# Mutating a nanobody against the UPF0102 protein ENL50_10965

The surface that this nanobody covers on ENL50_10965, a UPF0102 protein from a Deltaproteobacteria bacterium, consists of a helical face and the strands and loops beside it. The helix mixes charged, polar and aliphatic side chains, and the nearby C-terminal tail offers leucines and backbone hydrogen-bonding groups.

Target sequence: MFFKQKLGEKGEKLARGYLRKKGYRILEERYRTRFGELDLICREGKTIIFVEVRARKLEDGIKVEESIRDRKIEHLVKSAQVWLGRKRLKGFKLRFDLISVNFAIHPPELVHYPGWIQSHLDL

Starting nanobody: QVQLQESGGGLVEAGGSLRLSCLGSGLVSGLLLMGWFRQAPGKEREFVASILWVVGSANYADSVKGRFTISRDNAKNTVYLQMSSLKPEDTAVYYCAGSGLYGGTVWGQGTQVTVSS

Predicted starting complex, target first:
Amino acid sequence: MFFKQKLGEKGEKLARGYLRKKGYRILEERYRTRFGELDLICREGKTIIFVEVRARKLEDGIKVEESIRDRKIEHLVKSAQVWLGRKRLKGFKLRFDLISVNFAIHPPELVHYPGWIQSHLDL
Amino acid sequence: QVQLQESGGGLVEAGGSLRLSCLGSGLVSGLLLMGWFRQAPGKEREFVASILWVVGSANYADSVKGRFTISRDNAKNTVYLQMSSLKPEDTAVYYCAGSGLYGGTVWGQGTQVTVSS
């Protein structure tokens, strides 16, 4: 039953294509840590961008995603710190983005929310 | 919401040491980076040091590297700046800052460090 696992994979594929067209370089996909999994890690210039991809089939408002986001954001922030600690980057800014992909609409609607968390502290 | 309070500033002779503390309160579980900045009279605020809150990796401005050490104690919700080999040029108001889940940067009120010749 390959189709059940593919909604998240389809969403991530669309997100990768969108991000590449925007000029982002994909650094990691599905990076696992003890705190959870980071869907995509990207670079744009001197900014590292951690991207959460949410694929859905229901016409939910953005408020439902915001409710789920609170708990997930804590795990994303912790996981991002694991990746950052291993890379030892200097002079980079950090940003967390959300991409929502709605498969109930044809073609699927992709919405990009830059800057959930945006750090002004340099690495 | 996170609130930050610095302490440990004061007057010290050149070559001396000070340890600054920054106590966080509120919603600290979403912190990504903590750091120290400083602002001397008539100058722009400048980066001093930062630390990844969970894993403890640190970065420093070139001007303080080898003399200052940032650290944190997650259990006490506290970030420290150990300053050694202090110079008159280090005289400034030192600010603790935090970034993470809460959007933007949260700043403490600052603590004065004065290094006399």
């Amino acid at each position: 039953m390959f189709f059940k696992q593919k909604l998240g994979e389809k969403g991530e594929k669309l997100a990768r294509g969108y991000l590449r067209k925007k000029g982002y370089r994909i650094l990691e996909e599905r990076y696992r840590t003890r705190f959870g999994e980071l869907d995509l890690i990207c670079r744009e210039g001197k900014t590292i961008i951690f991207v959460e991809v949410r694929a859905r089939k229901l016409e939910d408002g953005i408020k439902v995603e915001e409710s789920i986001r609170d708990r997930k954001i804590e795990h994303l922030v912790k996981s991002a710190q694991v990746w950052l600690g291993r890379k030892r980057l200097k002079g980079f800014k950090l940003r967390f983005d959300l991409i929502s992909v709605n498969f109930a609409i044809h073609p699927p609607e992709l919405v990009h929310y830059p800057g959930w968390i945006q750090s002004h502290l340099d690495l | 919401q996170v609130q930050l309070q610095e302490s440990g500033g004061g007057l010290v002779e050149a070559g001396g040491s000070l340890r600054l503390s920054c106590l966080g309160s509120g919603l600290v579980s979403g912190l990504l980076l903590m750091g120290w900045f400083r602002q001397a009279p008539g100058k722009e605020r400048e980066f001093v040091a930062s630390i990844l809150w969970v894993v403890g990796s640190a970065n420093y401005a070139d001007s303080v590297k080898g003399r200052f050490t940032i650290s944190r104690d997650n259990a006490k919700n506290t970030v420290y700046l150990q300053m050694s080999s202090l110079k008159p040029e280090d005289t400034a108001v030192y600010y603790c800052a935090g970034s993470g889940l809460y959007g933007g940067t949260v700043w403490g009120q600052g603590t004065q460090v004065t290094v006399s010749s």

Residues are numbered sequentially along each chain, without an antibody numbering scheme. At the start, the binder's CDR1 and CDR2 loops hydrogen-bond through their backbones to target Q81, while CDR3 meets target I73, S119 and L121. All structures, and all gains and losses, are estimated by computation rather than measured. Each variant is made from, and compared with, the best design so far, called the incumbent.

## L33T

The CDR1 mutation L33T ranks far lower than the starting design. The leucine lies against target L94, L121 and L123, whereas with threonine no reliable binding mode emerges. A shorter, more polar side chain probably fills this hydrophobic patch poorly.

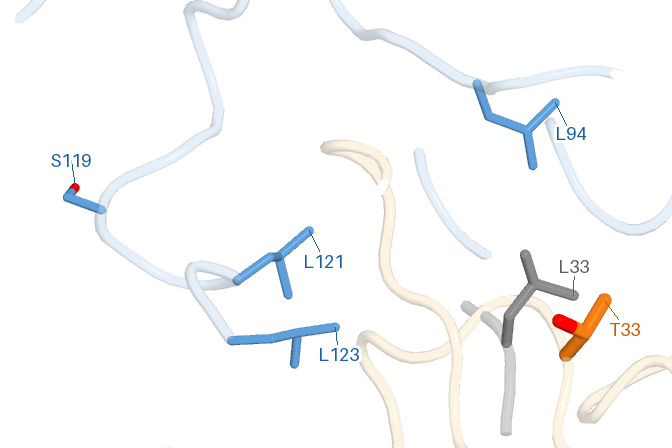
Binder mutation L33T beside target L94, L121 and L123, with the old side chain gray, the new one orange and target residues blue. Each close-up shows one of several predicted models, with close polar atoms joined by dashes; only those that persist from model to model count as bonds in the text.

## G30F, L101G and Y102R

Together, G30F, L101G and Y102R are expected to enhance affinity, and this variant becomes the incumbent. In CDR1, F30 rests on target D70 and I73, where glycine only grazed target V77. In CDR3, G101 gives up the leucine's contact with target I73. R102, replacing a tyrosine without a steady partner, takes up that contact, forms a salt bridge with target D70 and hydrogen-bonds to the backbone of target I68. Added packing and charge pairing are both plausible causes, but no mutation is tested alone.

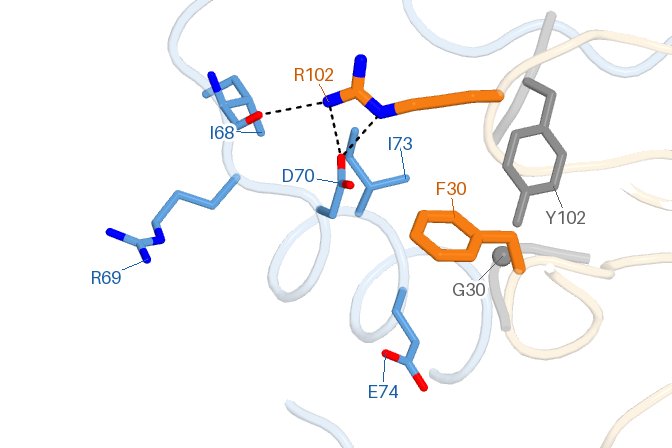
Binder mutations Y102R and G30F with target I68, D70, I73 and E74.

## F30S and V55A

Pairing F30S with V55A in CDR2 gives a variant that ranks far lower. In the incumbent, F30 covers target D70 and I73, and V55 touches target Q81 and V82. The variant cannot be placed with confidence, perhaps because both smaller side chains withdraw nonpolar surface from the helix.

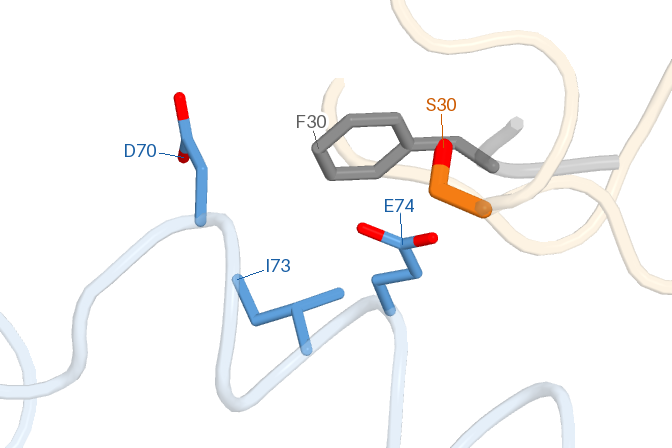
Binder mutation F30S with target D70, I73 and E74.

## F30S, V54I and S99L

A large reduction in affinity is expected from F30S, V54I and S99L. Besides removing the ring at position 30, they enlarge CDR2's V54, which sits against target F35 and Q81, and CDR3's S99, which hydrogen-bonds to target S119 and the H120 backbone. No dependable complex results. Lost packing, crowding or the missing serine hydroxyl could each be responsible.

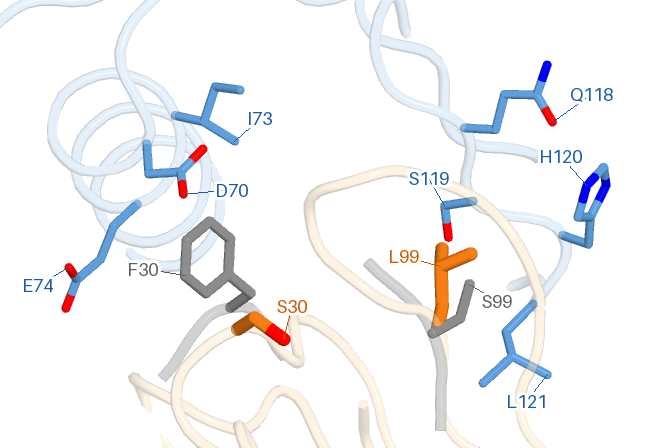
Binder mutations S99L and F30S, overlaid on the incumbent's pose, with target D70, I73, S119 and H120.

## F30R and R102S

The variant carrying F30R and R102S ranks lower. R30 now supplies the salt bridge to target D70, but S102 has no stable contact, and neither position retains its packing against target I73. The hydrogen bond to target I68 also goes. Charge pairing alone seems insufficient at this end of the helix.

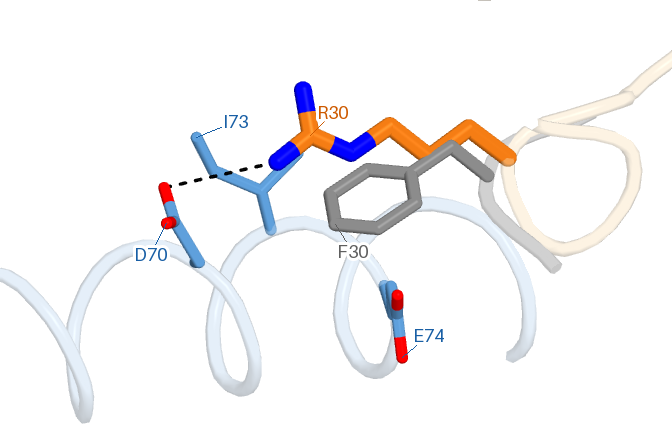
Binder mutation F30R with target D70, I73 and E74.

## S50Y

S50Y, in CDR2, is expected to enhance affinity and is carried forward. Serine only brushes target D122, whereas tyrosine reaches target F92 and L123 and hydrogen-bonds to the backbone of target L89. Its ring and hydroxyl appear well matched to a nonpolar site edged by backbone. Other contacts shift too: binder L32 gains target L84 and F96, while binder L33 loses target L121.

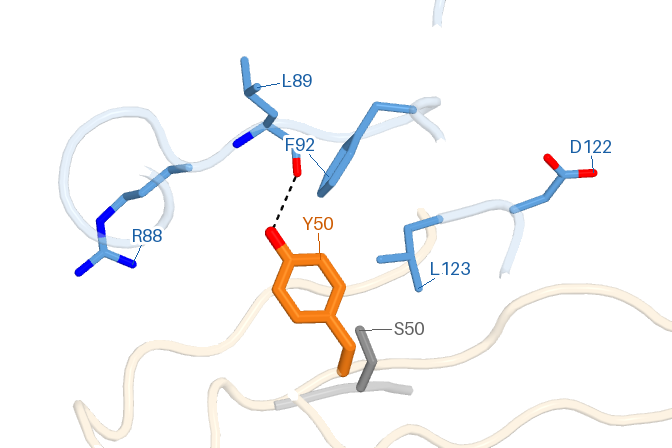
Binder mutation S50Y with target L89, F92, D122 and L123.

## L32Q

With L32Q in CDR1, the design ranks far lower. Leucine nestles among target V77, L84, L94 and F96. The variant adopts a different pose, in which glutamine touches target V77 and K78 and hydrogen-bonds to target Q81. That polar contact apparently cannot repay the loss of hydrophobic burial.

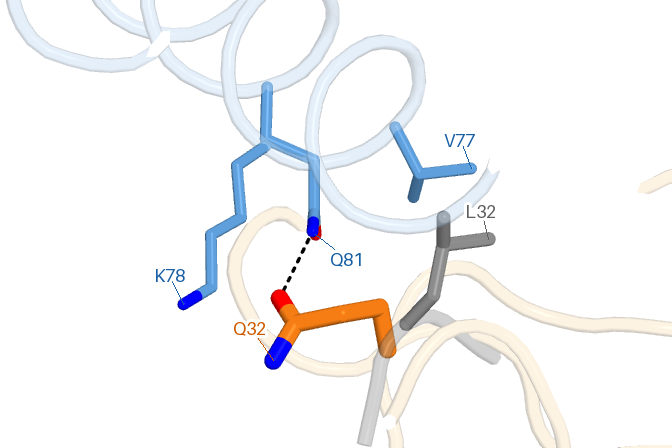
Binder mutation L32Q with target V77, K78 and Q81, the incumbent overlaid on the variant's pose.

## F30L and N59Y

F30L and N59Y together are expected to reduce affinity sharply. L30 keeps the phenylalanine's partners, target D70, I73 and E74. In CDR2, N59 hydrogen-bonds to the backbone of target R88 and L89 and touches target K90, while Y59 bonds to the backbone of target L84 and leans on target R88. Binder T105 also loses its bond to target H120. This variant cannot apportion the loss between its mutations.

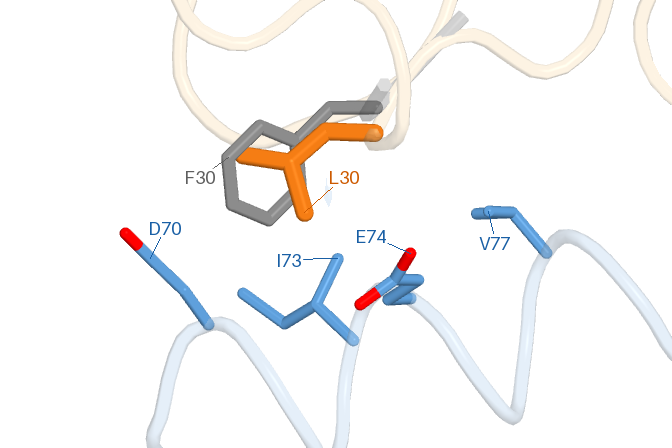
Binder mutation F30L with target D70, I73, E74 and V77.

## F30S and V54I

Combining F30S with V54I ranks far lower and leaves the binding mode uncertain. Serine removes the ring that covers target D70, I73 and E74, and isoleucine adds bulk where valine meets target K78 and Q81. F30S is common to several large losses, which makes it a suspect, although it never appears alone.

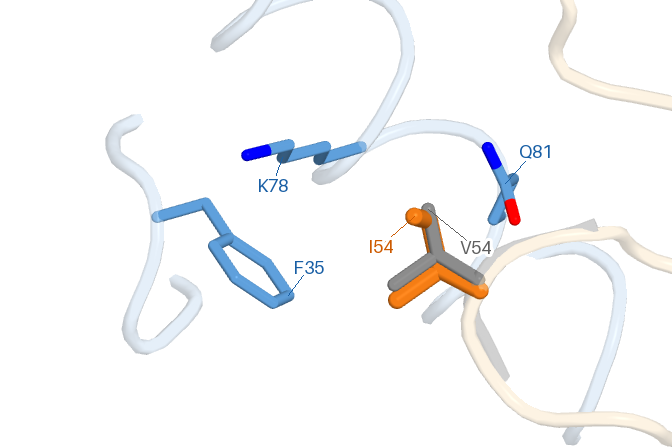
Binder mutation V54I, overlaid on the incumbent's pose, with target F35, K78 and Q81.

## G100T and T105D

The CDR3 mutations G100T and T105D rank far higher, and both enter the incumbent. Position 100 only skims target I117 before and after. D105 keeps the threonine's contact with target L121 and its bond to the target H120 backbone, and adds hydrogen bonds to target S119 and the L121 backbone. A carboxylate is a good acceptor for hydroxyl and backbone NH groups, which may explain the gain, though T100 could contribute by shaping the loop. Elsewhere, binder V54 regains target F35, and binder L32 trades packing on target L84 and F96 for Q81.

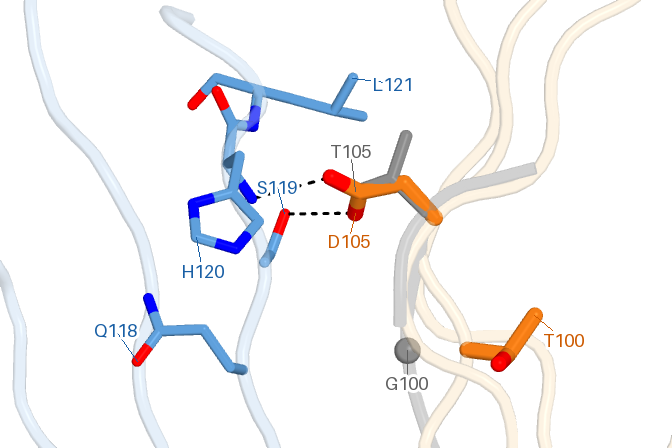
Binder mutations T105D and G100T with target Q118, S119, H120 and L121.

## F30L

On its own, F30L is expected to reduce affinity greatly. Leucine still meets target I73 and E74 but no longer reaches target D70. Since the earlier L30 variant keeps that contact and also falls, its loss is an incomplete explanation. A broad, flat ring may simply fit the helix better than a branched chain.

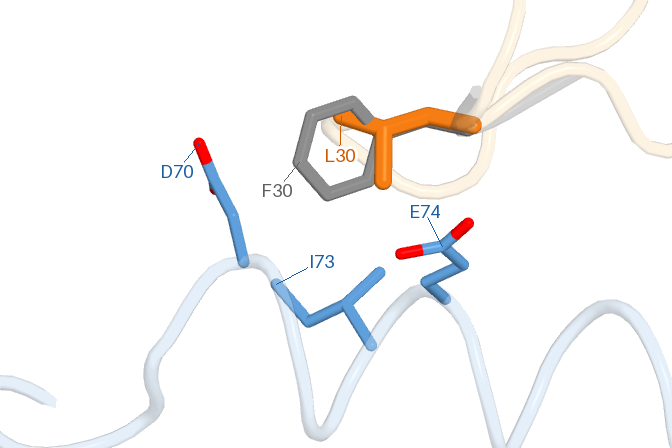
Binder mutation F30L with target D70, I73 and E74.

## L52R

L52R in CDR2 ranks far lower. Leucine lies against target Q81 and L84, and the arginine variant has no convincing placement. A long, charged side chain is probably hard to accommodate against the target's leucine.

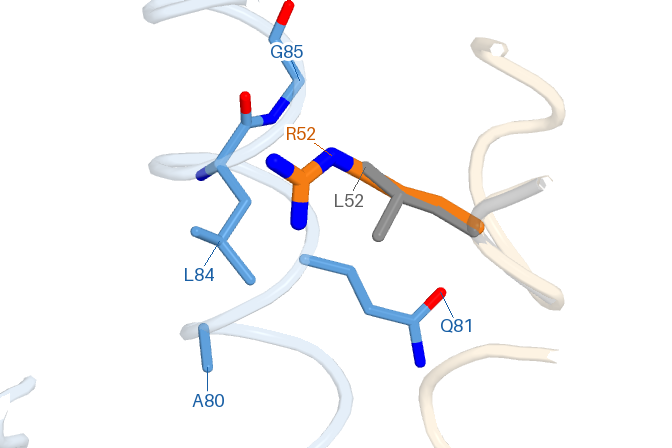
Binder mutation L52R, overlaid on the incumbent's pose, with target A80, Q81, L84 and G85.

## L33K, V54T and D105T

A steep fall in affinity is predicted for L33K, V54T and D105T. They put a charge where leucine meets target L123, add a hydroxyl where valine meets target F35, K78 and Q81, and remove the carboxylate that bonds to the target's tail. Any of these could explain why no reliable complex is modelled.

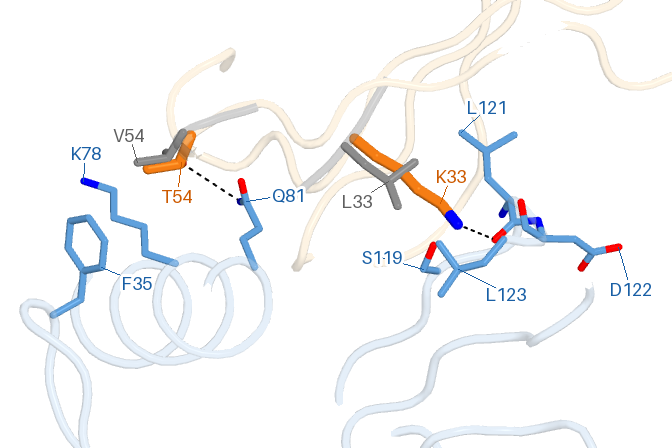
Binder mutations V54T and L33K with target F35, K78, Q81, L121 and L123.

## L52S

The L52S variant ranks far lower, with no well-defined pose. Serine is probably too small and polar to replace leucine against target Q81 and L84. Taken with L52R, this suggests a need for nonpolar bulk here.

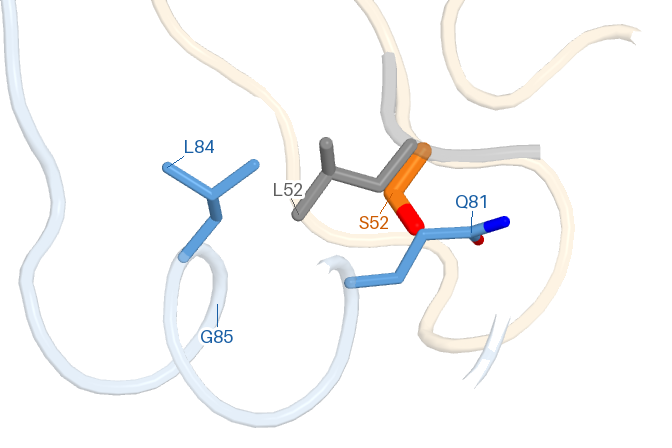
Binder mutation L52S, overlaid on the incumbent's pose, with target Q81, L84 and G85.

## L32R and S57G

L32R with S57G is expected to reduce affinity markedly. L32 sits against target V77, Q81 and L94, while S57 in CDR2 scarcely reaches target G85. The variant's position on the target is unresolved. Charge in a hydrophobic site is the likelier cause, consistent with L32Q, but added flexibility from glycine cannot be excluded.

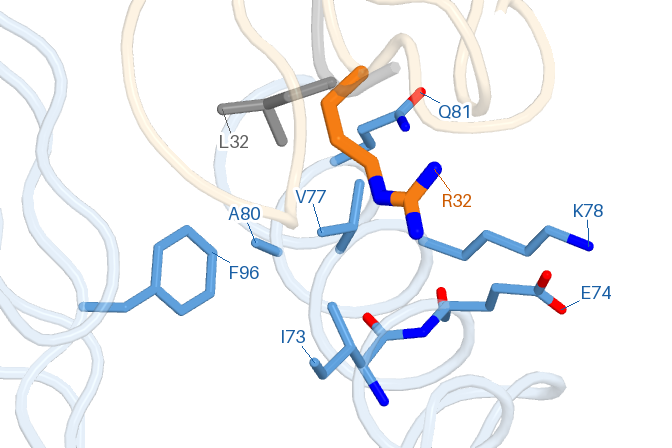
Binder mutation L32R, overlaid on the incumbent's pose, with target V77, A80, Q81 and F96.

## F30V, N59F and D105L

The combination of F30V, N59F and D105L ranks far lower. Valine offers the helix less surface than phenylalanine, and the other new side chains cannot make the hydrogen bonds that N59 forms with target R88 and L89, or D105 with target S119, H120 and L121. No trustworthy pose emerges, and the effects cannot be separated.

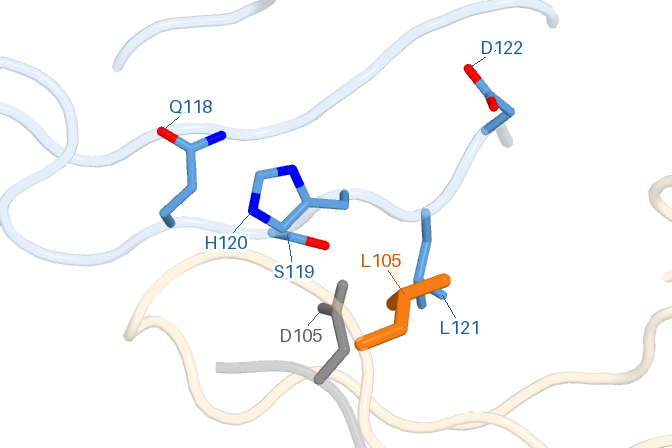
Binder mutation D105L, overlaid on the incumbent's pose, with target S119, H120 and L121.

## What the target wants from a binder

The best design is the incumbent established by G100T and T105D, which also carries G30F, S50Y, L101G and Y102R. It ranks far higher than the start.

Final sequence: QVQLQESGGGLVEAGGSLRLSCLGSGLVSFLLLMGWFRQAPGKEREFVAYILWVVGSANYADSVKGRFTISRDNAKNTVYLQMSSLKPEDTAVYYCAGSTGRGGDVWGQGTQVTVSS

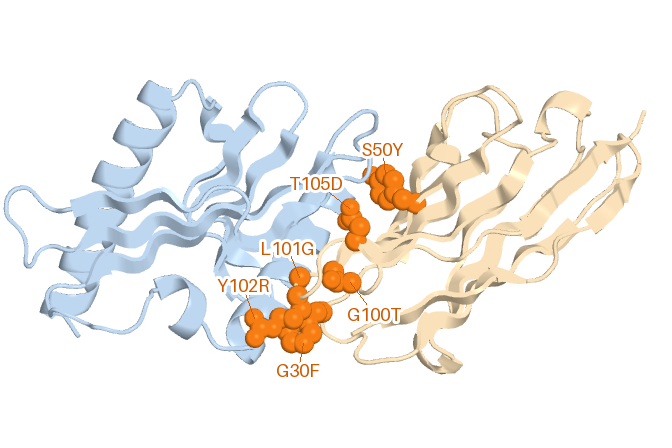
The final complex, with the target pale blue, the binder pale orange and side chains that differ from the start as orange spheres.

Along the helix, the predictions favor an aromatic ring at binder position 30, over target D70, I73 and E74, accompanied by arginine at 102 to pair with target D70. They favor leucines at binder positions 32, 33 and 52 against the target's hydrophobic side chains, with the CDR1 and CDR2 backbones bonded to target Q81. Binder V54 and V55 also pack here, though they are changed only in combinations.

Toward the target's loops and tail, the favored side chains hydrogen-bond to backbone: tyrosine at binder position 50, aspartate at 105 and asparagine at 59. Only the tyrosine's benefit is isolated, and the aspartate arrives together with T100.

The predictions disfavor polar or charged replacements for the binder's interface leucines, loss of the ring at position 30, and combinations that replace N59 or D105.